Scientist: The target is a phage protein from an unclassified Nitunavirus, possibly just one domain of it: MTDKEYYEEQIRELKETVKRYEAALFGIINVDVMFLSMSGEEDLPYDVEAAHDAMLDTAEKALQPYFEKKRKEWRDTWVDSLFTE

The starting nanobody, numbered sequentially along its chain, is: QVKLQQSGGGLVQPGGSLRLSCAASESVDEDDPMGWYRQAPGNQRELVATIFVLGVTFYADSVKGRFTISRDNAKNTVYLQMNNLEPGDTAVYYCNLFVLTRGLEAYDYWGQGTQVTVSS

In silico complex, binder last:
């Protein structure tokens, strides 16, 4: 793999991450606006727990690749520390 | 003007299964929530299930573990798989599409409704 190919792959991964985060941030706003709209227009009381859980799950799903990467890095560091003199 | 065309539904015995479908007439942003609501005679409409961005789902407590919402973004279609149906699930089911534009203008669209009847 050339240096150019390496950096192009890194940029592509970052672009996908930014896109995923933007979708999640907009999605969190959308959850709130949807429940507000249903409350005002459909007389469906705003379900605070449902909105909270959906917003949190949206953030968590957007962050799953990051958490998986950090878990792998922690595991690798721990394994390396077992063999460090 | 998005139109929602529902299909599925009907009469089923307790413990049976049905699958509802709802197809949008136009391409729908995968970020737009789609969901299912139901209304039994004499009752207010209630939320059954919603699918949000990134596949995040919400279910009413009364249907958790029995119903599954899913979306096929290529077909602009949302489904509701209903298993282990009970007489209390009898209602007219409505599909909903909620659109929030990037300019923060909100629109909602409703399907025509489909009857689900669970009886012995």
């Amino acid at each position: 793999m050339t240096d150019k190919e390496y950096y192009e792959e890194q940029i592509r991964e970052l672009k996908e991450t930014v896109k995923r985060y933007e979708a999640a941030l907009f999605g969190i706003i959308n959850v709130d606006v949807m429940f507000l709209s249903m409350s005002g227009e459909e007389d469906l009381p705003y379900d605070v727990e449902a909105a909270h859980d959906a917003m949190l799950d949206t953030a968590e799903k957007a962050l799953q690749p990051y958490f998986e990467k950090k878990r792998k890095e922690w595991r690798d560091t721990w394994v390396d520390s077992l063999f460090t003199e | 003007q998005v139109k929602l065309q529902q299909s599925g539904g009907g009469l089923v015995q307790p413990g049976g299964s049905l699958r509802l479908s709802c197809a949008a007439s136009e391409s729908v942003d995968e970020d737009d929530p789609m969901g299912w609501y139901r209304q039994a005679p004499g009752n207010q409409r209630e939320l059954v299930a919603t699918i949000f961005v990134l596949g995040v789902t919400f279910y009413a407590d009364s249907v958790k573990g029995r119903f599954t919402i899913s979306r096929d973004n290529a077909k602009n279609t949302v489904y509701l798989q209903m298993n282990n149906l009970e007489p209390g699930d009898t209602a007219v089911y409505y599909c909903n599409l909620f659109v929030l534009t990037r300019g923060l203008e909100a629109y909602d669209y409703w399907g025509q409704g489909t009857q689900v009847t669970v009886s012995s």

Colleague: Every structure and binding outcome here is a computed prediction, with no measurement behind it.

Scientist: What does Phe58Arg/Asp108Glu do? In the binder's CDR2, Phe58 rests against target Ala50, while Asp108 in CDR3 sits near the target's like-charged Glu41 and Glu42.

Colleague: It is predicted to improve binding and becomes the incumbent. Arg58 lies against target Asp53 and Ala54. Glu108 hydrogen-bonds to target Ser37 and contacts Met38, though it remains near Glu42. Arginine may suit that acidic stretch, and glutamate has extra reach, but this pair cannot apportion the credit.

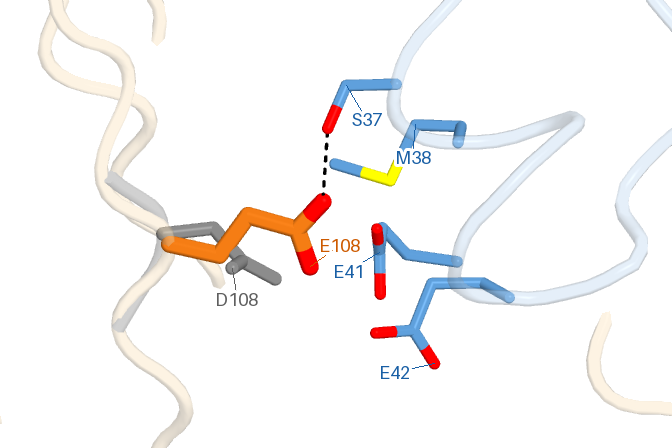
Asp108Glu beside target Ser37, Met38, Glu41 and Glu42, with the old side chain gray, the new one orange and the target's residues blue. These views use one predicted model apiece and draw its polar contacts as dashes; the text goes by what most predictions agree on, which may be fewer bonds.

Scientist: And Arg102Gly/Glu108Asp? Binder Arg102, in CDR3, leans on target Phe26, and Glu108 has those Ser37 and Met38 contacts.

Colleague: Predicted affinity falls sharply. Gly102 makes no lasting contact, and Asp108 loses Ser37 and Met38 while staying near the negative charge of Glu42. Either shortened side chain could be responsible.

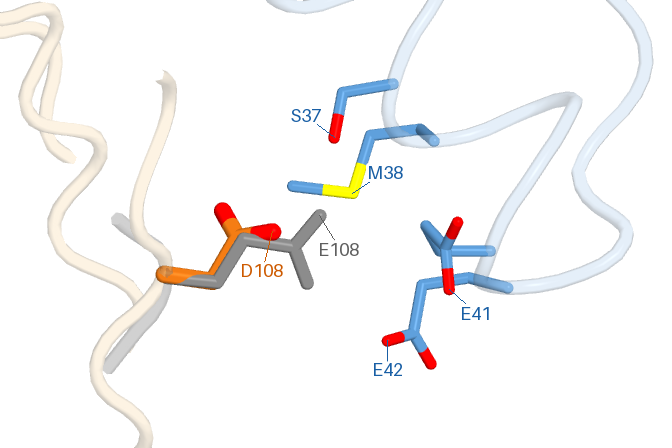
Glu108Asp with target Ser37, Met38, Glu41 and Glu42.

Scientist: What about Arg58Phe alone, replacing the arginine that lies along target Asp53 and Ala54?

Colleague: That variant is predicted to bind more weakly. Phe58 returns to target Ala50, and binder Leu54 loses touch with target Lys61. With Glu108 held constant, this shows that the arginine contributes, probably because a positive side chain complements the nearby target aspartates.

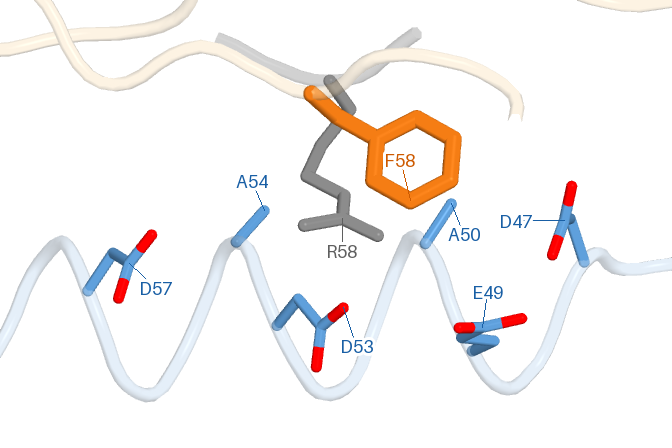
Arg58Phe with target Ala50, Asp53, Ala54 and Asp57.

Scientist: The binder's Phe52, in CDR2, nestles against target Val31, Met34 and Ala54. How does Phe52Trp fare?

Colleague: It is far less likely to bind, by the model, and no reliable binding arrangement emerges. Tryptophan is still aromatic, so my inference is that its larger ring system doesn't fit this hydrophobic spot between the target's helices.

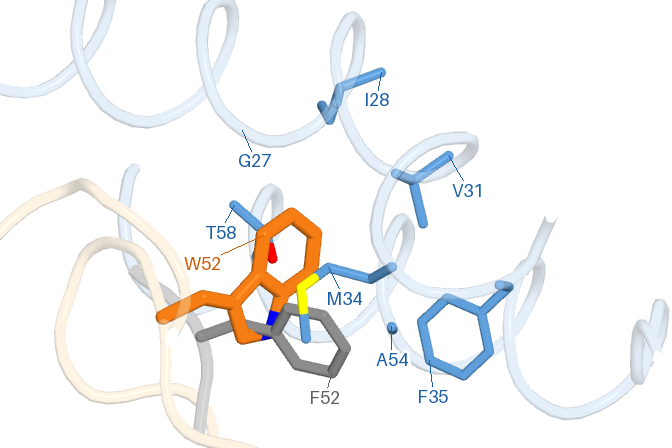
Phe52Trp among target Gly27, Val31, Met34, Phe35 and Ala54.

Scientist: Take Phe98Gly/Leu100Met, both in CDR3. Phe98 covers target Asn30, Val33, Met34 and Ser37, and Leu100 meets Phe26, Asn30 and Val33.

Colleague: The predicted effect is strongly negative, with no trustworthy placement of the nanobody. Stripping a whole ring from that helix face is a plausible cause, though the methionine's share can't be separated.

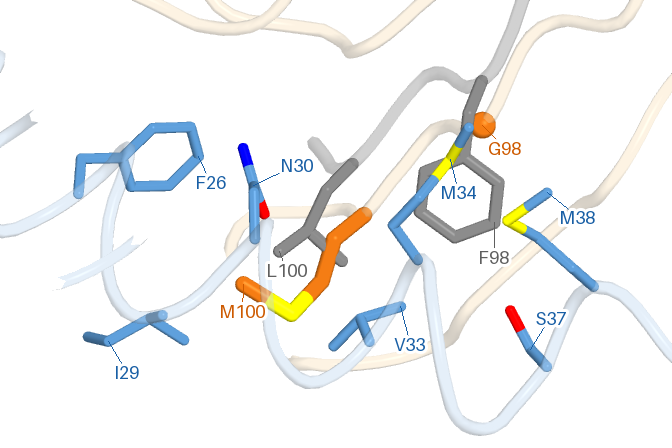
Phe98Gly/Leu100Met with target Phe26, Asn30, Val33, Met34 and Ser37.

Scientist: And Thr101Ile? That CDR3 threonine only grazes target Phe26.

Colleague: It is predicted to impair binding. Ile101 finds no stable partner. Binder Phe98 gains target Met38 but loses Val33, and binder Leu54 and Val56 both lose target Lys61. The loop may shift and tilt the nanobody, but the local contacts don't explain the decline.

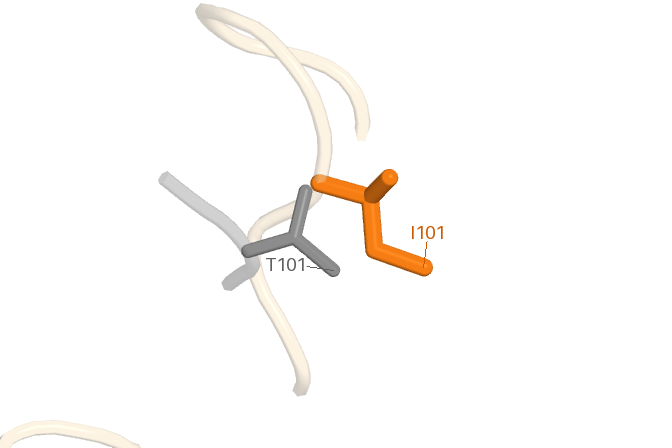
Thr101Ile, with no target residue near enough to be drawn.

Scientist: What happens with Phe52Leu, at the ring touching target Val31, Met34 and Ala54?

Colleague: Predicted affinity is about unchanged, and the incumbent stays. Leu52 only brushes those residues. Binder Val53 picks up target Gly27 and Thr58, and binder Leu54 reaches target Arg20, while other contacts go, including binder Gly55's hydrogen bond to target Lys61. CDR2 seems able to resettle around a somewhat smaller hydrophobic side chain.

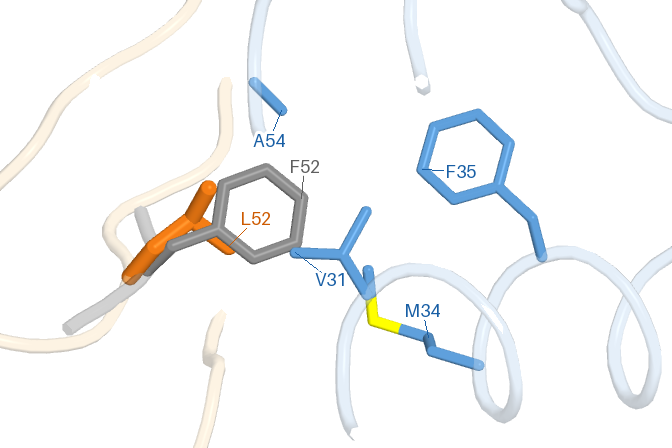
Phe52Leu with target Val31, Met34, Phe35 and Ala54.

Scientist: How about Phe98Ile, where the binder's ring spans target Asn30, Val33, Met34 and Ser37?

Colleague: This one is predicted to bind much more weakly, and the model can't dock it convincingly. Hydrophobicity alone appears insufficient here, perhaps because a compact, branched side chain can't cover the helix as a flat ring does.

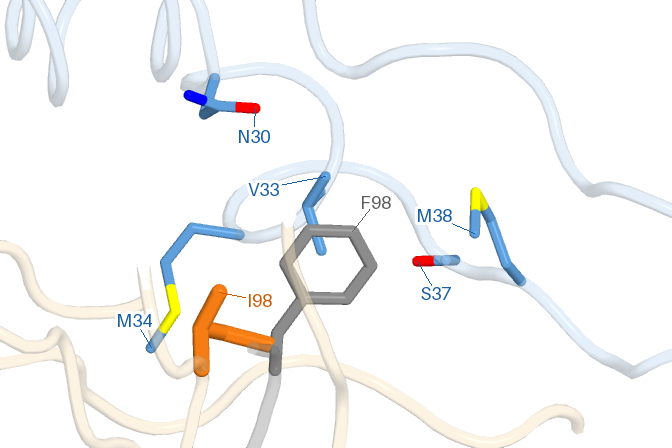
Phe98Ile with target Asn30, Val33, Met34, Ser37 and Met38.

Scientist: And Phe52Thr, again at the position facing target Val31, Met34 and Ala54?

Colleague: Predicted affinity falls steeply, leaving no dependable complex. Threonine is smaller and more polar than the tolerated leucine, so it probably underfills the site and brings a hydroxyl into nonpolar surroundings.

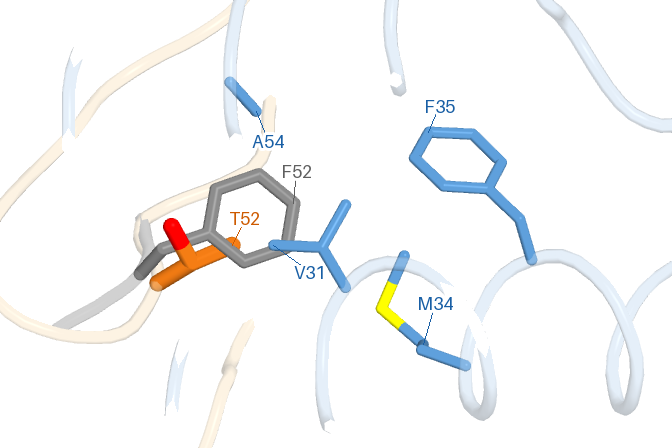
Phe52Thr, laid onto the incumbent's pose, with target Val31, Met34, Phe35 and Ala54.

Scientist: The backbone of binder Gly55, in CDR2, hydrogen-bonds to target Lys61. What does Gly55Lys do?

Colleague: The predicted effect is essentially neutral, so Gly55 is kept. Lys55 makes the same backbone bond, and the binder's framework Trp110 adds a hydrogen bond to target Glu42. The new side chain probably points into solvent, and a backbone interaction needn't depend on it.

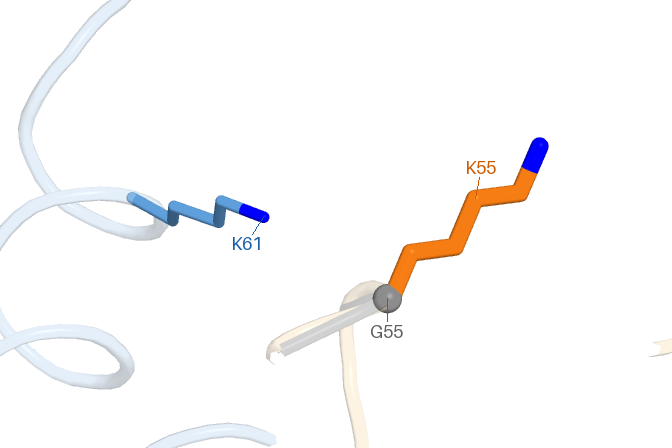
Gly55Lys beside target Lys61.

Scientist: Consider Phe52Ala/Arg102Lys. Phe52 contacts target Val31, Met34 and Ala54, and Arg102 contacts Phe26.

Colleague: By the model, the pair is much less likely to bind, and its position on the target is uncertain. Lysine keeps the charge, whereas alanine removes most of the hydrophobic bulk. Given the threonine result I suspect Ala52, but neither substitution is isolated.

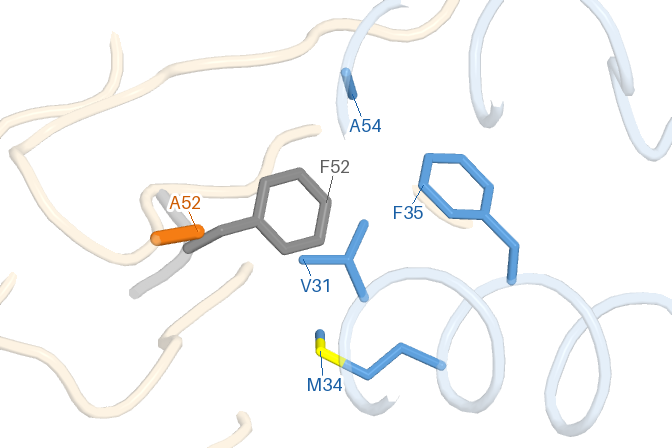
Phe52Ala with target Val31, Met34, Phe35 and Ala54.

Scientist: What about Phe98Leu, in place of the ring on target Asn30, Val33, Met34 and Ser37?

Colleague: It is predicted to impair binding severely, with no credible bound structure. Leucine can stand in for phenylalanine at binder position 52, but not here. Together with isoleucine, this suggests that position 98 needs the ring's size or flatness.

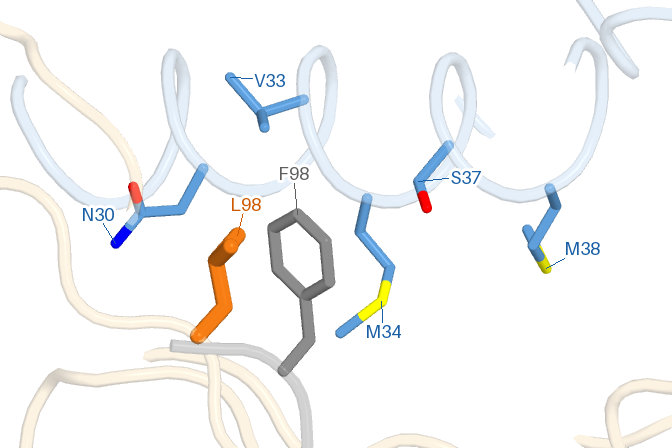
Phe98Leu with target Asn30, Val33, Met34, Ser37 and Met38.

Scientist: And Phe98Tyr/Thr101Arg? Phe98 has that same patch around target Met34, and Thr101 makes glancing contact with Phe26.

Colleague: The predicted effect is heavily negative, and the model settles on no clear arrangement. Tyrosine's hydroxyl may have no room or no partner. However, replacing Thr101 with isoleucine is unfavorable by itself, so the arginine could matter too.

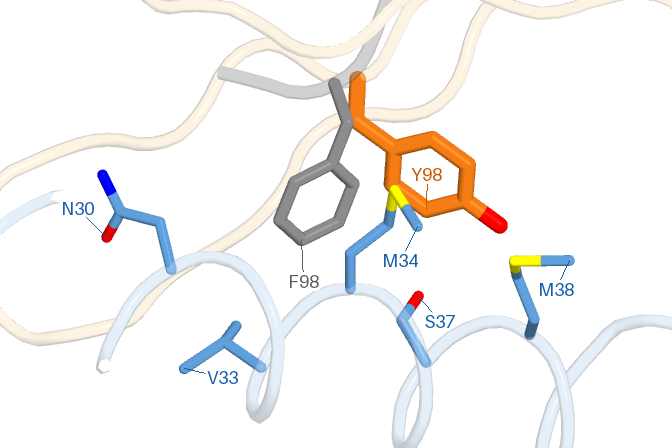
Phe98Tyr with target Asn30, Val33, Met34, Ser37 and Met38.

Scientist: How does Pro33Ser/Leu54Asp fare? The binder's CDR1 Pro33 sits on target Asn30 and Met34, and its CDR2 Leu54 touches Ala24, Lys61 and Ala62.

Colleague: Predicted affinity falls a long way, and no reliable interface forms. Aspartate would put a charge against the target's alanines, a cost that nearby Lys61 may not repay. Serine may also loosen CDR1 and cover Met34 less well. Either or both could explain it.

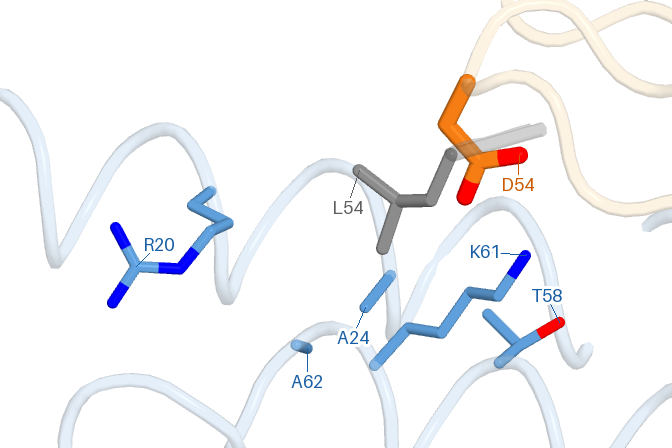
Leu54Asp, laid onto the incumbent's pose, with target Arg20, Ala24, Thr58, Lys61 and Ala62.

Scientist: What of Leu54Gly/Phe98Tyr? Leu54 meets target Ala24, Lys61 and Ala62, and Phe98 meets Asn30, Val33, Met34 and Ser37.

Colleague: The variant is predicted to bind far more weakly, again without a convincing placement. Glycine gives up the leucine's packing entirely. Tyr98 now appears in two poor variants, which makes it suspect, although it has company in both.

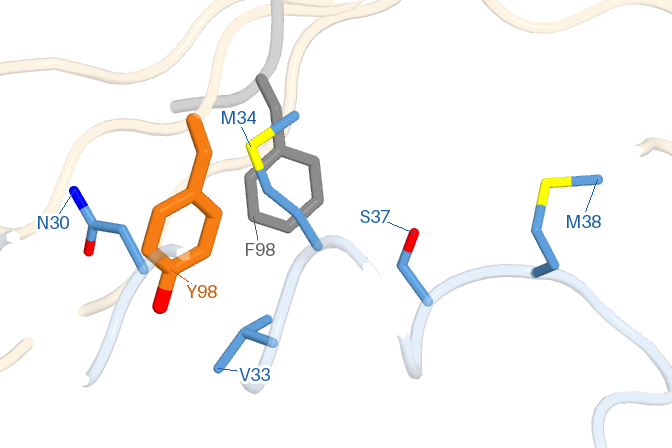
Phe98Tyr with target Asn30, Val33, Met34, Ser37 and Met38.

Scientist: And Leu54Phe, at that same leucine on target Ala24, Lys61 and Ala62?

Colleague: Predicted affinity rises, and this becomes the incumbent, carrying Arg58 and Glu108 with it. Phe54 keeps those partners and adds target Arg20, Ala23 and Thr58, bridging two helices. Small alanines likely leave room for the ring, with the aliphatic stems of Arg20 and Lys61 flanking it. That apparently outweighs losing binder Gly55's bond to Lys61, Val53's contact with Ala23 and Leu100's with Asn30.

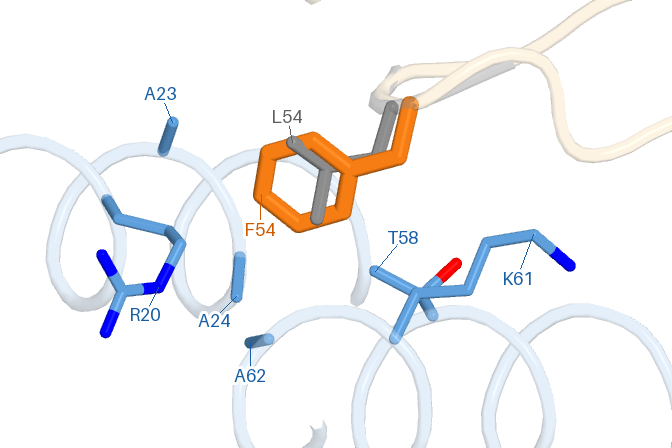
Leu54Phe among target Arg20, Ala23, Ala24, Thr58, Lys61 and Ala62.

Scientist: What does Asp31Arg/Phe98Lys do? In this incumbent, CDR1 Asp31 touches target Phe26 and makes a backbone hydrogen bond with Asn30, while Phe98 lies on Val33, Met34 and Ser37.

Colleague: It is far less likely to bind, by the model, which offers no dependable complex. Lysine puts a charge on a mostly nonpolar patch where even leucine is a poor substitute. That could suffice, so we learn little about Arg31.

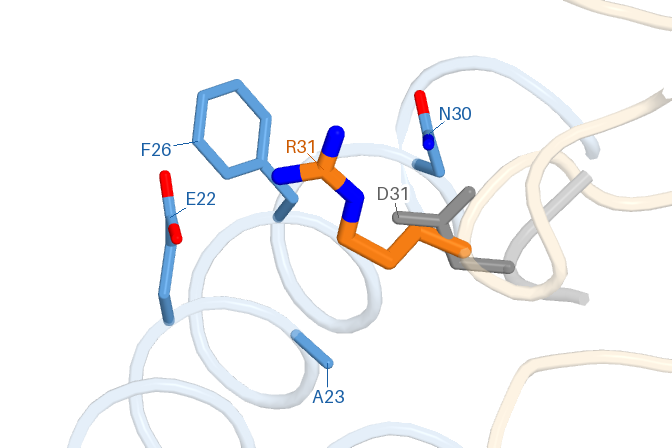
Asp31Arg with target Glu22, Ala23, Phe26 and Asn30.

Scientist: And Asp31Asn/Phe54Leu? Asp31 has those Phe26 and Asn30 contacts, and Phe54 reaches from target Arg20, Ala23 and Ala24 across to Thr58, Lys61 and Ala62.

Colleague: The pair is predicted to impair binding. Asn31 only skims target Ala23 and Asn30. Leu54 retreats to Ala24, Lys61 and Ala62, with a backbone bond to Lys61. Binder Val53 and Gly55 regain their earlier contacts, and Arg58 trades a hydrogen bond to target Asp53's backbone for a salt bridge with that residue. Losing the ring fits the earlier leucine comparison, while the asparagine's own effect is unresolved.

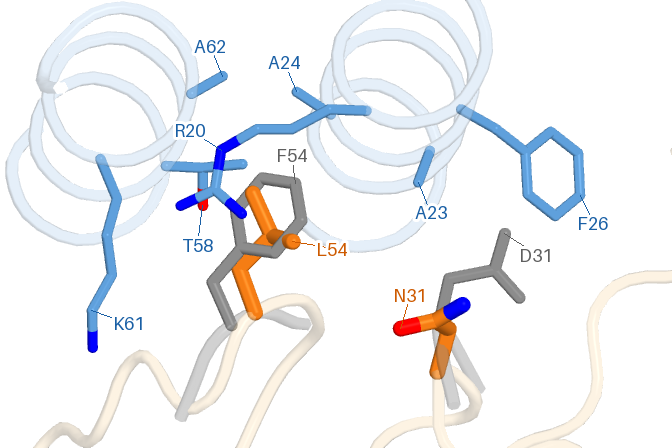
Asp31Asn/Phe54Leu with target Arg20, Ala23, Ala24, Phe26, Thr58, Lys61 and Ala62.

Scientist: Which design comes out best overall?

Colleague: It is Leu54Phe/Phe58Arg/Asp108Glu, predicted to bind far more tightly than the start, with moderate confidence in the modelled interface. Its sequence is: QVKLQQSGGGLVQPGGSLRLSCAASESVDEDDPMGWYRQAPGNQRELVATIFVFGVTRYADSVKGRFTISRDNAKNTVYLQMNNLEPGDTAVYYCNLFVLTRGLEAYEYWGQGTQVTVSS

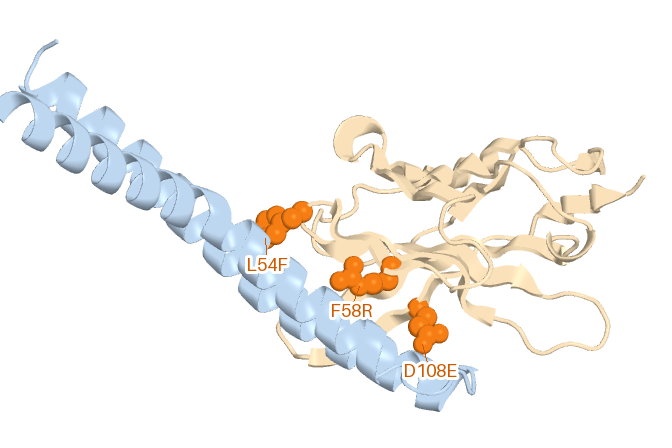
The whole final complex, with the target pale blue, the binder pale orange and the side chains that differ from the start as orange spheres.

Scientist: So what does this target want from a binder?

Colleague: The predictions favor well-fitted hydrophobic side chains on its helices. Binder position 98 wants phenylalanine over target Val33, Met34 and Ser37. Position 52 takes phenylalanine or leucine against Val31, Met34 and Ala54, and position 54 prefers phenylalanine to leucine in the space beside Ala24 and Ala62.

Around that core, they favor arginine at 58, which in the best design forms a salt bridge with target Asp57 and hydrogen-bonds to Asp53's backbone. Glu108 reaches target Ser37, though its separate benefit is unproven. The binder's framework also takes part, with Tyr37 and Trp110 on target Met38, Leu47 on Phe35 and Arg45 paired with Glu42, but those positions are untested. Position 55 tolerates lysine without a gain.

The predictions argue against tryptophan or threonine at 52, leucine or isoleucine at 98, and isoleucine at 101 despite that position's marginal contact. Tiny or charged residues at the hydrophobic anchors, and tyrosine at 98, also look risky, though that evidence comes only from paired substitutions.